Shaping an antibody against a VOC domain-containing protein

The target was a VOC domain-containing protein from Actinomycetes, possibly a single domain of it. Its site comprised two helices and their neighbouring loops, mixing acidic and hydrophobic side chains with a few arginines.

Target sequence: MPPQMKLSAITLDCPDPPALAAFYQRATGLEPHPKSDAHFAALRDGDGLFLGFQRVDDYRAPRWPEQTVPQQFHLDFDVDDLDEAEAWLLDLGASRPQYQPQQDRWRVLLDPAGHPFCLVATG

Starting antibody Fv: VH: EVQLVQSGAEVKKPGASVKVSCKASGYSLTNTIMHWVRQAPGQGLEWIGGIAASTGYAYYRRKFQGRVTMTADTSTSTVYMELSSLRSEDTAVYYCARSPPVKIGSPYYSFYWGQGTLVTVSS VL: DVQVTQSPSSLSASVGDRVTITCRSSQSSKNKNGIIFVSWYLHKPGKAPQLLIYDASIRASGVPDRFSGSGSGTDFTLTISSLQPEDFATYYCLQKQKLRVTFGQGTKVEIK

Modelled complex:
Amino acid sequence: MPPQMKLSAITLDCPDPPALAAFYQRATGLEPHPKSDAHFAALRDGDGLFLGFQRVDDYRAPRWPEQTVPQQFHLDFDVDDLDEAEAWLLDLGASRPQYQPQQDRWRVLLDPAGHPFCLVATG
Amino acid sequence: EVQLVQSGAEVKKPGASVKVSCKASGYSLTNTIMHWVRQAPGQGLEWIGGIAASTGYAYYRRKFQGRVTMTADTSTSTVYMELSSLRSEDTAVYYCARSPPVKIGSPYYSFYWGQGTLVTVSS
Amino acid sequence: DVQVTQSPSSLSASVGDRVTITCRSSQSSKNKNGIIFVSWYLHKPGKAPQLLIYDASIRASGVPDRFSGSGSGTDFTLTISSLQPEDFATYYCLQKQKLRVTFGQGTKVEIK
Repeated sequence: MPPQMKLSAITLDCPDPPALAAFYQRATGLEPHPKSDAHFAALRDGDGLFLGFQRVDDYRAPRWPEQTVPQQFHLDFDVDDLDEAEAWLLDLGASRPQYQPQQDRWRVLLDPAGHPFCLVATG
Repeated sequence: EVQLVQSGAEVKKPGASVKVSCKASGYSLTNTIMHWVRQAPGQGLEWIGGIAASTGYAYYRRKFQGRVTMTADTSTSTVYMELSSLRSEDTAVYYCARSPPVKIGSPYYSFYWGQGTLVTVSS
Repeated sequence: DVQVTQSPSSLSASVGDRVTITCRSSQSSKNKNGIIFVSWYLHKPGKAPQLLIYDASIRASGVPDRFSGSGSGTDFTLTISSLQPEDFATYYCLQKQKLRVTFGQGTKVEIK
């Protein structure tokens, strides 16, 4: 029998963990982990998965869609309305890359650390 | 250096429309929301609405719904606010304001403000 | 739209006084649709509003230590620990829920 494994966290590299955690907290409403500091911060979805943010010195932001600094993983978020969700995330500090491969079905945005993520229409 | 430069003061008669422009320099409009705020003489600040220049998605305070239209021209880095059916109580200084740029460590809710545009509505 | 009530509407104070201004939202922390973001601005006649505090408690760059913000849920405060001559102005809280922005009605701080 293989050992039981539970996916407990996804961690993003960044230069400022509290700042990136604050962006995703505002965007998602996930609860902050009580022990954030300059080196590591996390958000949690109840008792489930942590979204972690780990400091990396000499941080190099991804260059999406190019591969010169490829994305790490990217997050997908289901949203009801793509235009409203994009506007909200831009107002929180995201940015929109020019290249949008399927802008009627999903939007690619960059978080403040330069990680691409997708907004996916549920309807 | 980011700058927001607004069009000059205007005098209008009741029932007319006014269109105020806000030109951004040192920053791309496609990465932020432009907000509009006004202050009537002796009154507090009043938010009118905002626009995501990347998509043209605009959203307005309910009080202004039906009288205000916000548009963007990304080729000239300019946002417009048009207010129709003017009344004397629309006399105010109108400000454009934008969210901070997407940079690591930047505060999310620091607005950079235009210089203001006085709109006077009188017979 | 969210309604925001500041208290007091005006106050008179002397240099060196401790000043406390409160800001209450009509929508509680129990609103399942969003997080309420709170900022404090200083506004003097003829000038653009100046950011003092964002995220309820974080001082903006260049803002003196005498300014502090606190609170959670629906109730937030701005405190000026020792009022200075340049602090006589009108103060606004700004609350944001999703895309919508609401200013409080303002608090005028006048010299006694």

All structures and binding effects here were computed, and would need confirming by experiment. Antibody residues carry H: for the heavy chain or L: for the light, numbered sequentially along each; target residues have no prefix. Each trial modified the incumbent, the best design so far, and its substitutions were kept only where stated.

Trial 1 put histidine in place of H:Tyr57, H:Tyr59 and L:Ile35. The first had rested on Asp83, Glu84 and Ala87, the second had grazed Asp91, and the third had lain against Gln25 and Arg26. Once these were introduced, the antibody became a far weaker binder in prediction. No reliable pose emerged, leaving the cause uncertain.

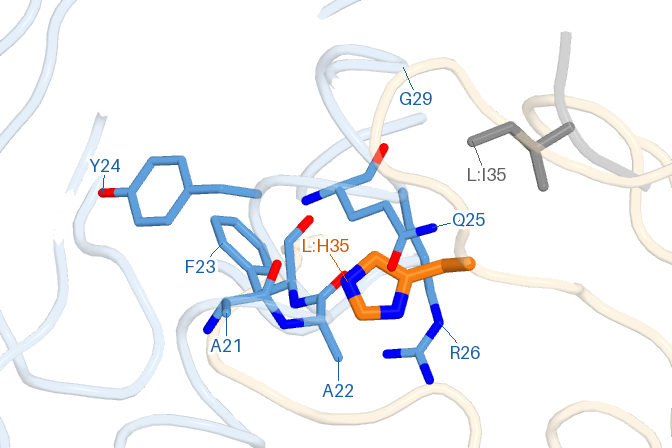
Histidine (orange) in place of L:Ile35 (gray) near target residues Gln25 and Arg26 (blue), with the variant overlaid on the earlier pose. Here and below, any dashes link polar atoms that lie close in one sampled model; the description keeps to bonds found in a majority of the models.

Trial 2 put arginine in place of H:Ser99, which had grazed Asp91, and leucine in place of L:Phe37, which had touched Arg26 and Leu92. The design ended up a stronger predicted binder and became the incumbent. The leucine retained Arg26, while the arginine hydrogen-bonded to the backbone of Leu90 and Asp91, perhaps helping through its longer reach.

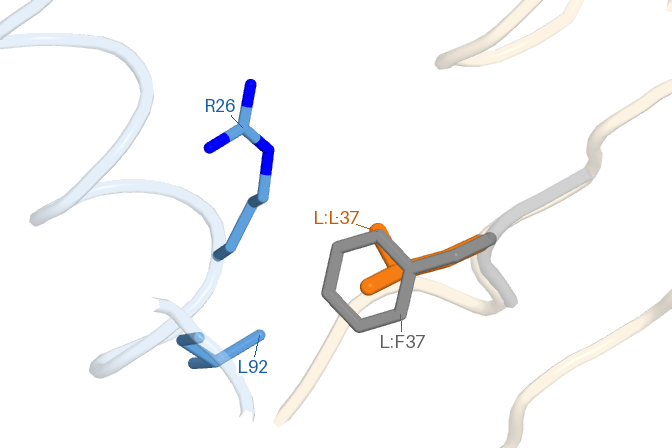
Leucine in place of L:Phe37, beside Arg26 and Leu92.

Trial 3 put phenylalanine in place of H:Pro107, which had lacked a steady contact, and glycine in place of L:Lys98, which had brushed Trp88. The computed affinity trailed the incumbent's. The new ring met Ala19, Phe23 and Pro112, but H:Ile104 lost Pro112, suggesting that one contact came at another's expense.

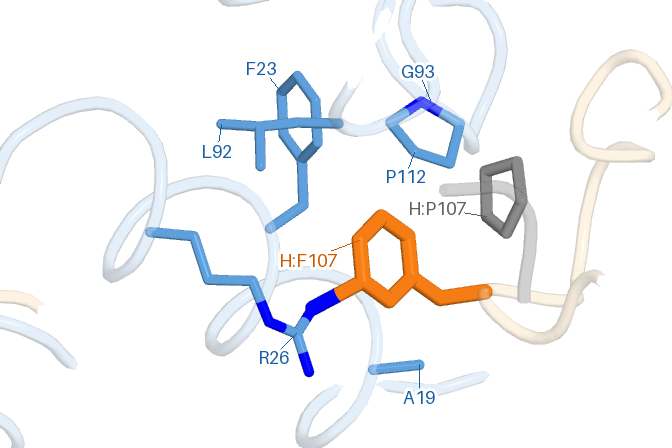
Phenylalanine in place of H:Pro107 near Ala19, Phe23 and Pro112, with the old binder overlaid on the new pose.

Trial 4 put valine in place of H:Ile33, histidine in place of H:Arg99 and glutamate in place of H:Tyr108. The isoleucine had touched Ala87 and Asp91, the arginine had held the backbone of Leu90 and Asp91, and the tyrosine by then had no steady partner. With these in the sequence, predicted affinity was higher, and all were kept. Valine preserved the packing, histidine grazed Asp91 and glutamate grazed Arg26. The benefit may have been indirect: H:Ala52 reached Ala87, and the backbones of H:Gly105 and H:Pro107 hydrogen-bonded to Asp16 and Arg26, respectively.

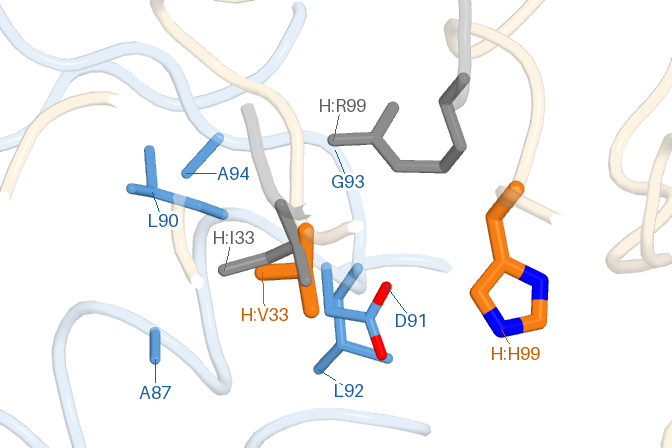
Valine in place of H:Ile33 and histidine in place of H:Arg99, near Ala87, Leu90 and Asp91.

Trial 5 put methionine in place of H:Ser54, arginine in place of H:Tyr109 and tyrosine in place of L:Leu99. The serine had brushed Glu86, Leu90 and Arg96; H:Tyr109 had covered Arg26 and Leu92 and bonded to Asp91's backbone; the leucine had touched Glu84, Ala87 and Trp88. The modelled binder became far weaker. H:Arg109 kept only the backbone bond, and L:Tyr99 hydrogen-bonded to Glu84 but left Ala87, so lost packing was a plausible cause.

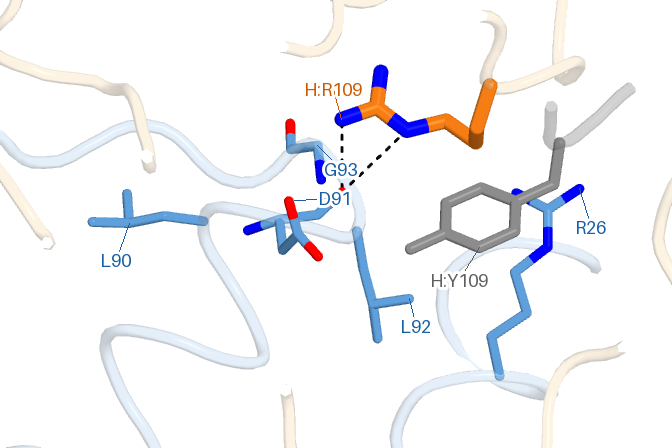
Arginine in place of H:Tyr109, near Arg26, Asp91 and Leu92.

Trial 6 put glutamine in place of H:Tyr57, phenylalanine in place of H:His99 and arginine in place of H:Glu108. The tyrosine had covered Asp83, Glu84 and Ala87; the others had grazed Asp91 and Arg26, respectively. Predicted binding ended up much weaker. Without a dependable pose, no single substitution could be blamed.

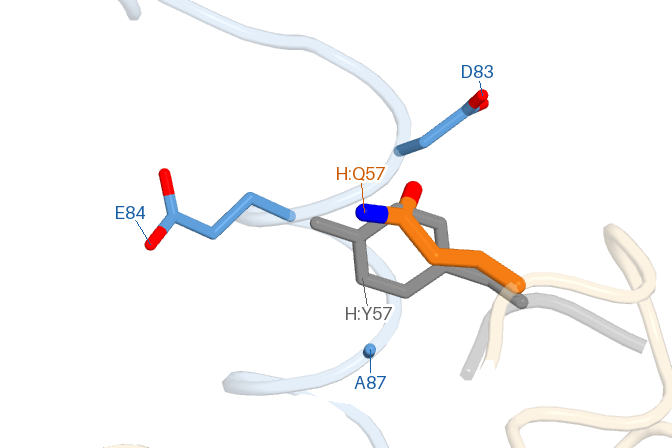
Glutamine in place of H:Tyr57, near Asp83, Glu84 and Ala87.

Trial 7 put proline in place of both H:Ile104 and H:Tyr109, and methionine in place of H:Pro107. The isoleucine had touched Asp16, the tyrosine Arg26, Asp91 and Leu92, and the old proline's backbone Arg26. The computed affinity roughly equalled the incumbent's. H:Pro109 made no steady contact, but the methionine kept the backbone bond and added packing against Ala19 and Ala22, possibly compensating.

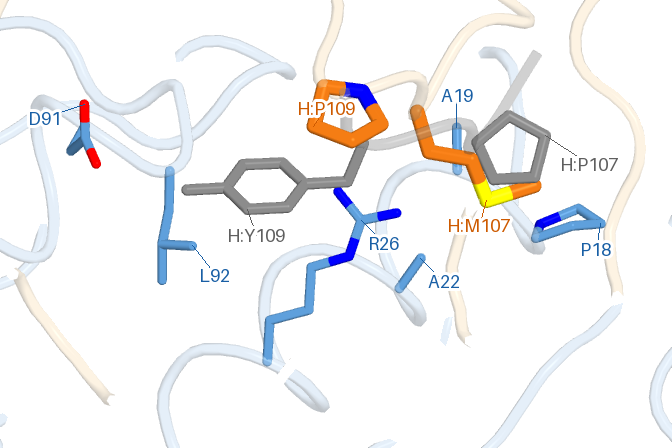
Methionine in place of H:Pro107 and proline in place of H:Tyr109, near Ala19, Ala22 and Arg26.

Trial 8 put alanine in place of H:Ile104, aspartate in place of H:Ser106 and asparagine in place of H:Ser110. The first had rested on Asp16, the second had skimmed it, and the third had no steady partner. Predicted affinity was essentially unchanged. The new residues made glancing contacts at most, suggesting that these side chains contributed little.

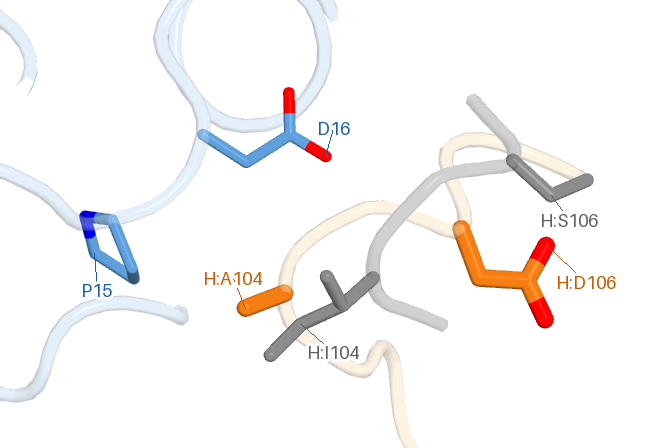
Alanine in place of H:Ile104 and aspartate in place of H:Ser106, near Pro15 and Asp16.

Trial 9 put arginine in place of H:His35, asparagine in place of H:Pro107 and tryptophan in place of L:Asp55. The histidine had hydrogen-bonded to Asp91, while Arg26 had been held by the proline's backbone and the aspartate's salt bridge. The antibody became a far weaker predicted binder. H:Arg35 paired with Asp91 and the tryptophan packed broadly, but Arg26 lost its salt bridge and its contacts with H:Pro107 and H:Tyr109. Bulk apparently could not replace that network.

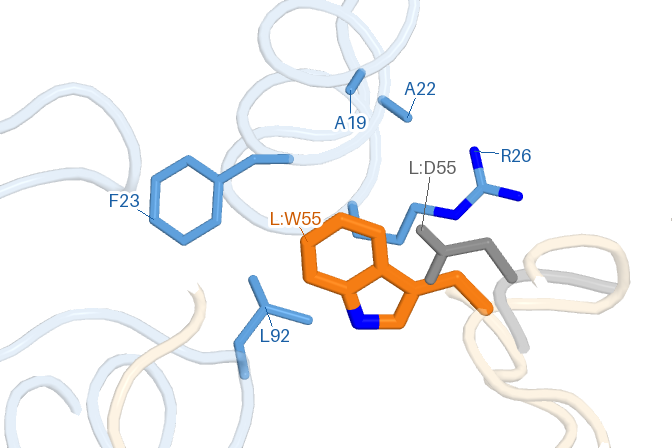
Tryptophan in place of L:Asp55 near Ala22, Phe23 and Arg26, with the old binder overlaid on the new pose.

Trial 10 put valine in place of H:Ala52, arginine in place of H:Tyr57 and leucine in place of H:His99. The alanine and tyrosine had shared Ala87, the tyrosine also covering Asp83 and Glu84, and the histidine had grazed Asp91. Modelled binding ended up far weaker. Although arginine might seem suited to this acidic patch, no trustworthy pose was found.

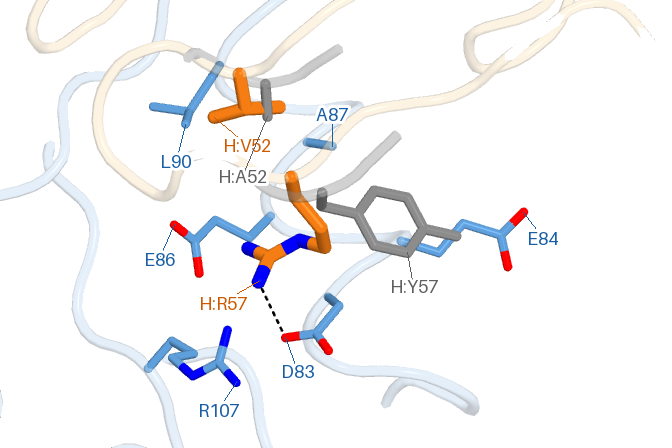
Arginine in place of H:Tyr57 and valine in place of H:Ala52, near Asp83, Glu84 and Ala87.

Trial 11 put phenylalanine in place of H:Asn31, aspartate in place of L:Tyr54 and serine in place of L:Lys98. The asparagine had touched Ser95 and hydrogen-bonded to Arg96's backbone, the tyrosine had brushed Arg26, and the lysine had lain on Trp88. The expected affinity trailed the incumbent's by a wide margin. Phenylalanine, with no polar group, lost the hydrogen bond, and serine scarcely reached Trp88; either could have mattered.

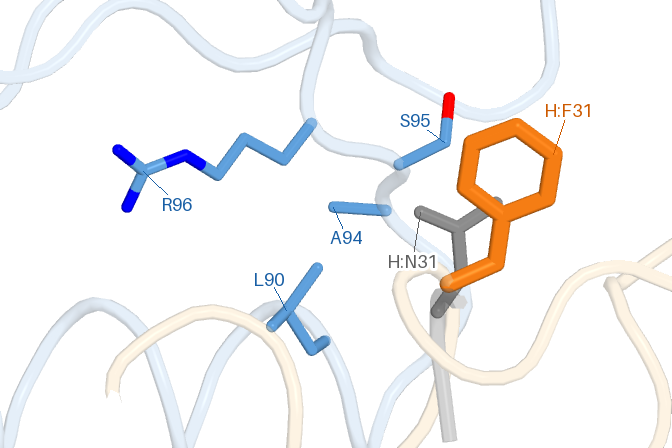
Phenylalanine in place of H:Asn31, near Ser95 and Arg96.

Trial 12 put serine in place of H:Thr32, alanine in place of H:Ile104 and lysine in place of L:Ile58. Only H:Ile104 had made a steady contact, with Asp16. With these present, computed affinity was higher, giving a new incumbent. The new residues merely brushed Leu90, Asp16 and Gln25, respectively, so contacts did not explain the gain.

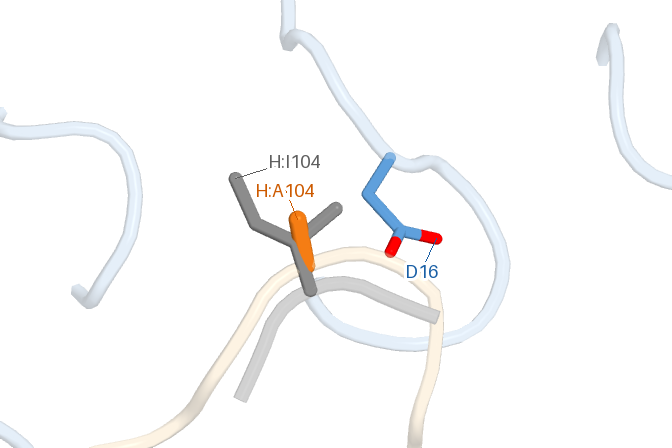
Alanine in place of H:Ile104, beside Asp16.

Trial 13 put leucine in place of both H:Val33 and L:Tyr54, and histidine in place of H:Tyr109. The valine had touched Ala87 and Asp91, L:Tyr54 had grazed Arg26, and H:Tyr109 had spanned Arg26, Asp91 and Leu92. Predicted binding became far weaker. The leucines kept their predecessors' contacts, but the histidine disengaged and the backbone bonds of H:Gly105 and H:Pro107 vanished, suggesting that their loop, CDR-H3, had shifted.

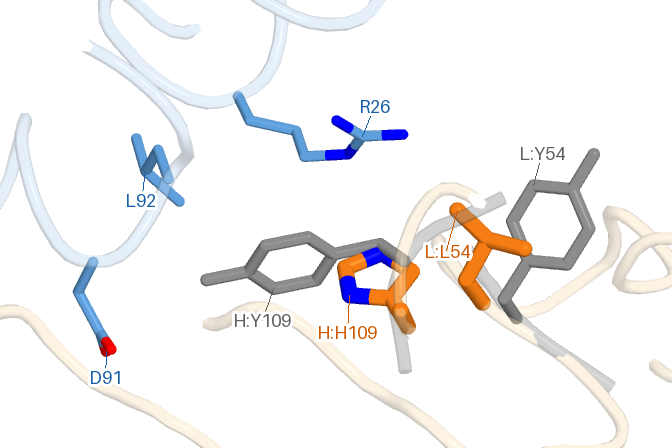
Histidine in place of H:Tyr109 and leucine in place of L:Tyr54, near Arg26, Asp91 and Leu92.

Trial 14 put aspartate in place of H:Asn31, isoleucine in place of H:Val33 and lysine in place of L:Leu37. The asparagine had engaged Ser95 and Arg96, the valine Ala87 and Asp91, and the leucine Arg26. The design ended up a much weaker modelled binder. Isoleucine kept only Asp91, and neither charged newcomer held a contact. Aspartate probably could not donate asparagine's hydrogen bond, and Arg26 may have repelled the lysine.

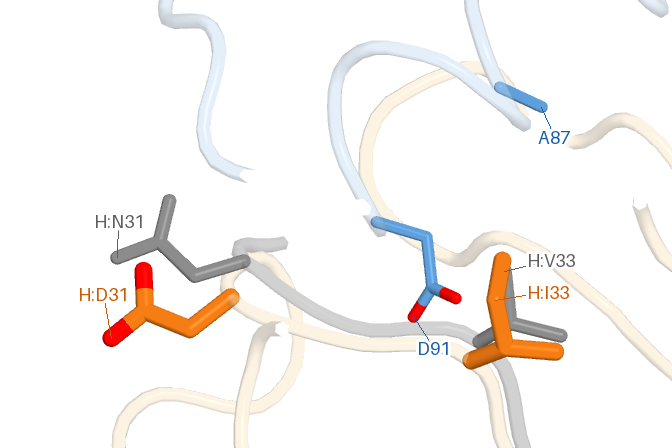
Aspartate in place of H:Asn31 and isoleucine in place of H:Val33, shown with Ala87 and Asp91 and the old binder overlaid on the new pose.

Trial 15 put isoleucine in place of H:Ala104, aspartate in place of H:Glu108 and phenylalanine in place of L:Leu37. The alanine had skimmed Asp16; the glutamate had grazed Arg26, on which the leucine rested. The predicted affinity fell short of the incumbent's. Both larger residues added packing, but H:Gly105, H:Pro107 and H:Tyr109 lost hydrogen bonds, which seemingly mattered more.

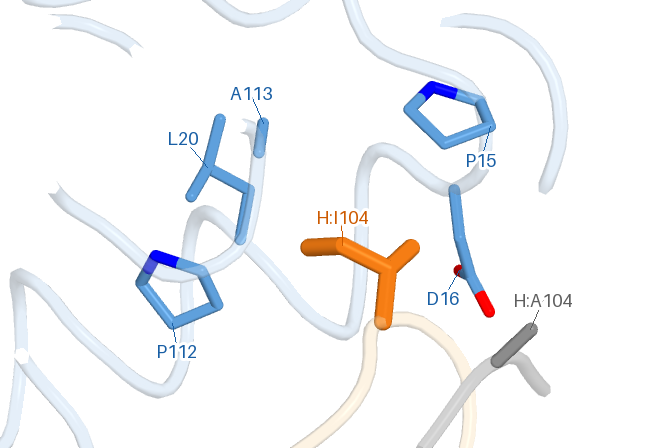
Isoleucine in place of H:Ala104, near Pro15, Pro112 and Ala113.

Trial 16 put aspartate in place of H:Thr55, which had brushed Asp83, Glu86, Arg96 and Arg107, and phenylalanine in place of H:Ser106, which had skimmed Asp16 and Ala19. With both in the sequence, computed affinity was lower. The phenylalanine found no steady partner. The aspartate formed a salt bridge with Arg107, but repulsion from nearby Asp83 and Glu86 may have outweighed it.

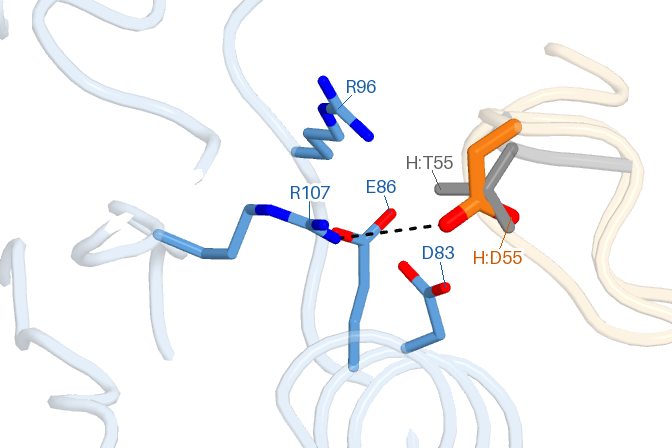
Aspartate in place of H:Thr55, near Asp83, Glu86 and Arg107.

Trial 17 put threonine in place of H:Ser54, by then hydrogen-bonded to Glu86 and Arg96, and in place of L:Asp55, the salt-bridge partner of Arg26. The antibody became a far weaker binder in prediction. The threonines only grazed Arg96 and Arg26, respectively, so lost polar bonds were the likely cause.

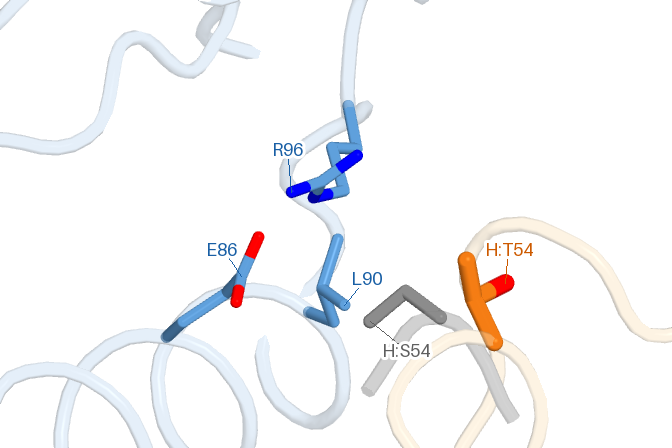
Threonine in place of H:Ser54, near Glu86, Leu90 and Arg96.

The best design was that of trial 12, with a confidently modelled interface and far better predicted binding than the start. It carried H:Ser32, H:Val33, H:His99, H:Ala104, H:Glu108, L:Leu37 and L:Lys58.

Final sequence: VH: EVQLVQSGAEVKKPGASVKVSCKASGYSLTNSVMHWVRQAPGQGLEWIGGIAASTGYAYYRRKFQGRVTMTADTSTSTVYMELSSLRSEDTAVYYCARHPPVKAGSPEYSFYWGQGTLVTVSS VL: DVQVTQSPSSLSASVGDRVTITCRSSQSSKNKNGIILVSWYLHKPGKAPQLLIYDASKRASGVPDRFSGSGSGTDFTLTISSLQPEDFATYYCLQKQKLRVTFGQGTKVEIK

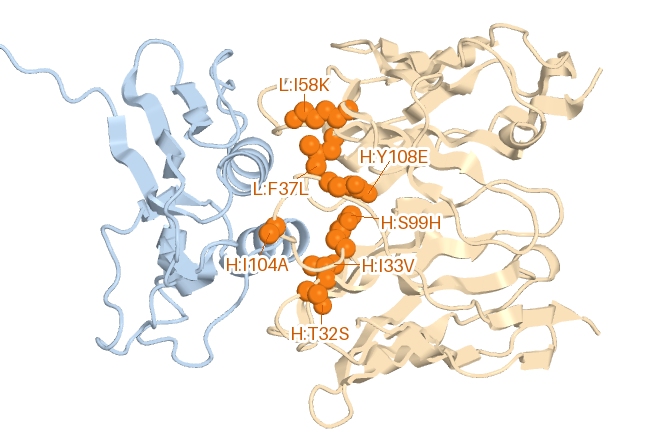
The final complex, with the target pale blue, the binder pale orange and side chains that differ from the start as orange spheres.

The predictions favored a binder that surrounded two charged target residues. Arg26 took a carboxylate from L:Asp55 and hydrophobic packing from L:Leu37, while Asp91 took a positive charge from L:Lys96 and a hydrogen bond from H:His35. The aromatic H:Tyr109 spanned both, and its loss was tolerated only in the variant carrying H:Met107. Around Ala87, the favored side chains were the ring of H:Tyr57 and the aliphatic H:Val33, H:Ala52 and L:Leu99; near Arg96, they were the small, polar H:Asn31 and H:Ser54.

Because substitutions came in groups, these assignments remained inferences. The predictions argued against replacing H:Tyr57 or L:Asp55, placing like charges beside Arg26 or the Asp83 and Glu86 patch, and adding bulk at the expense of CDR-H3's hydrogen bonds.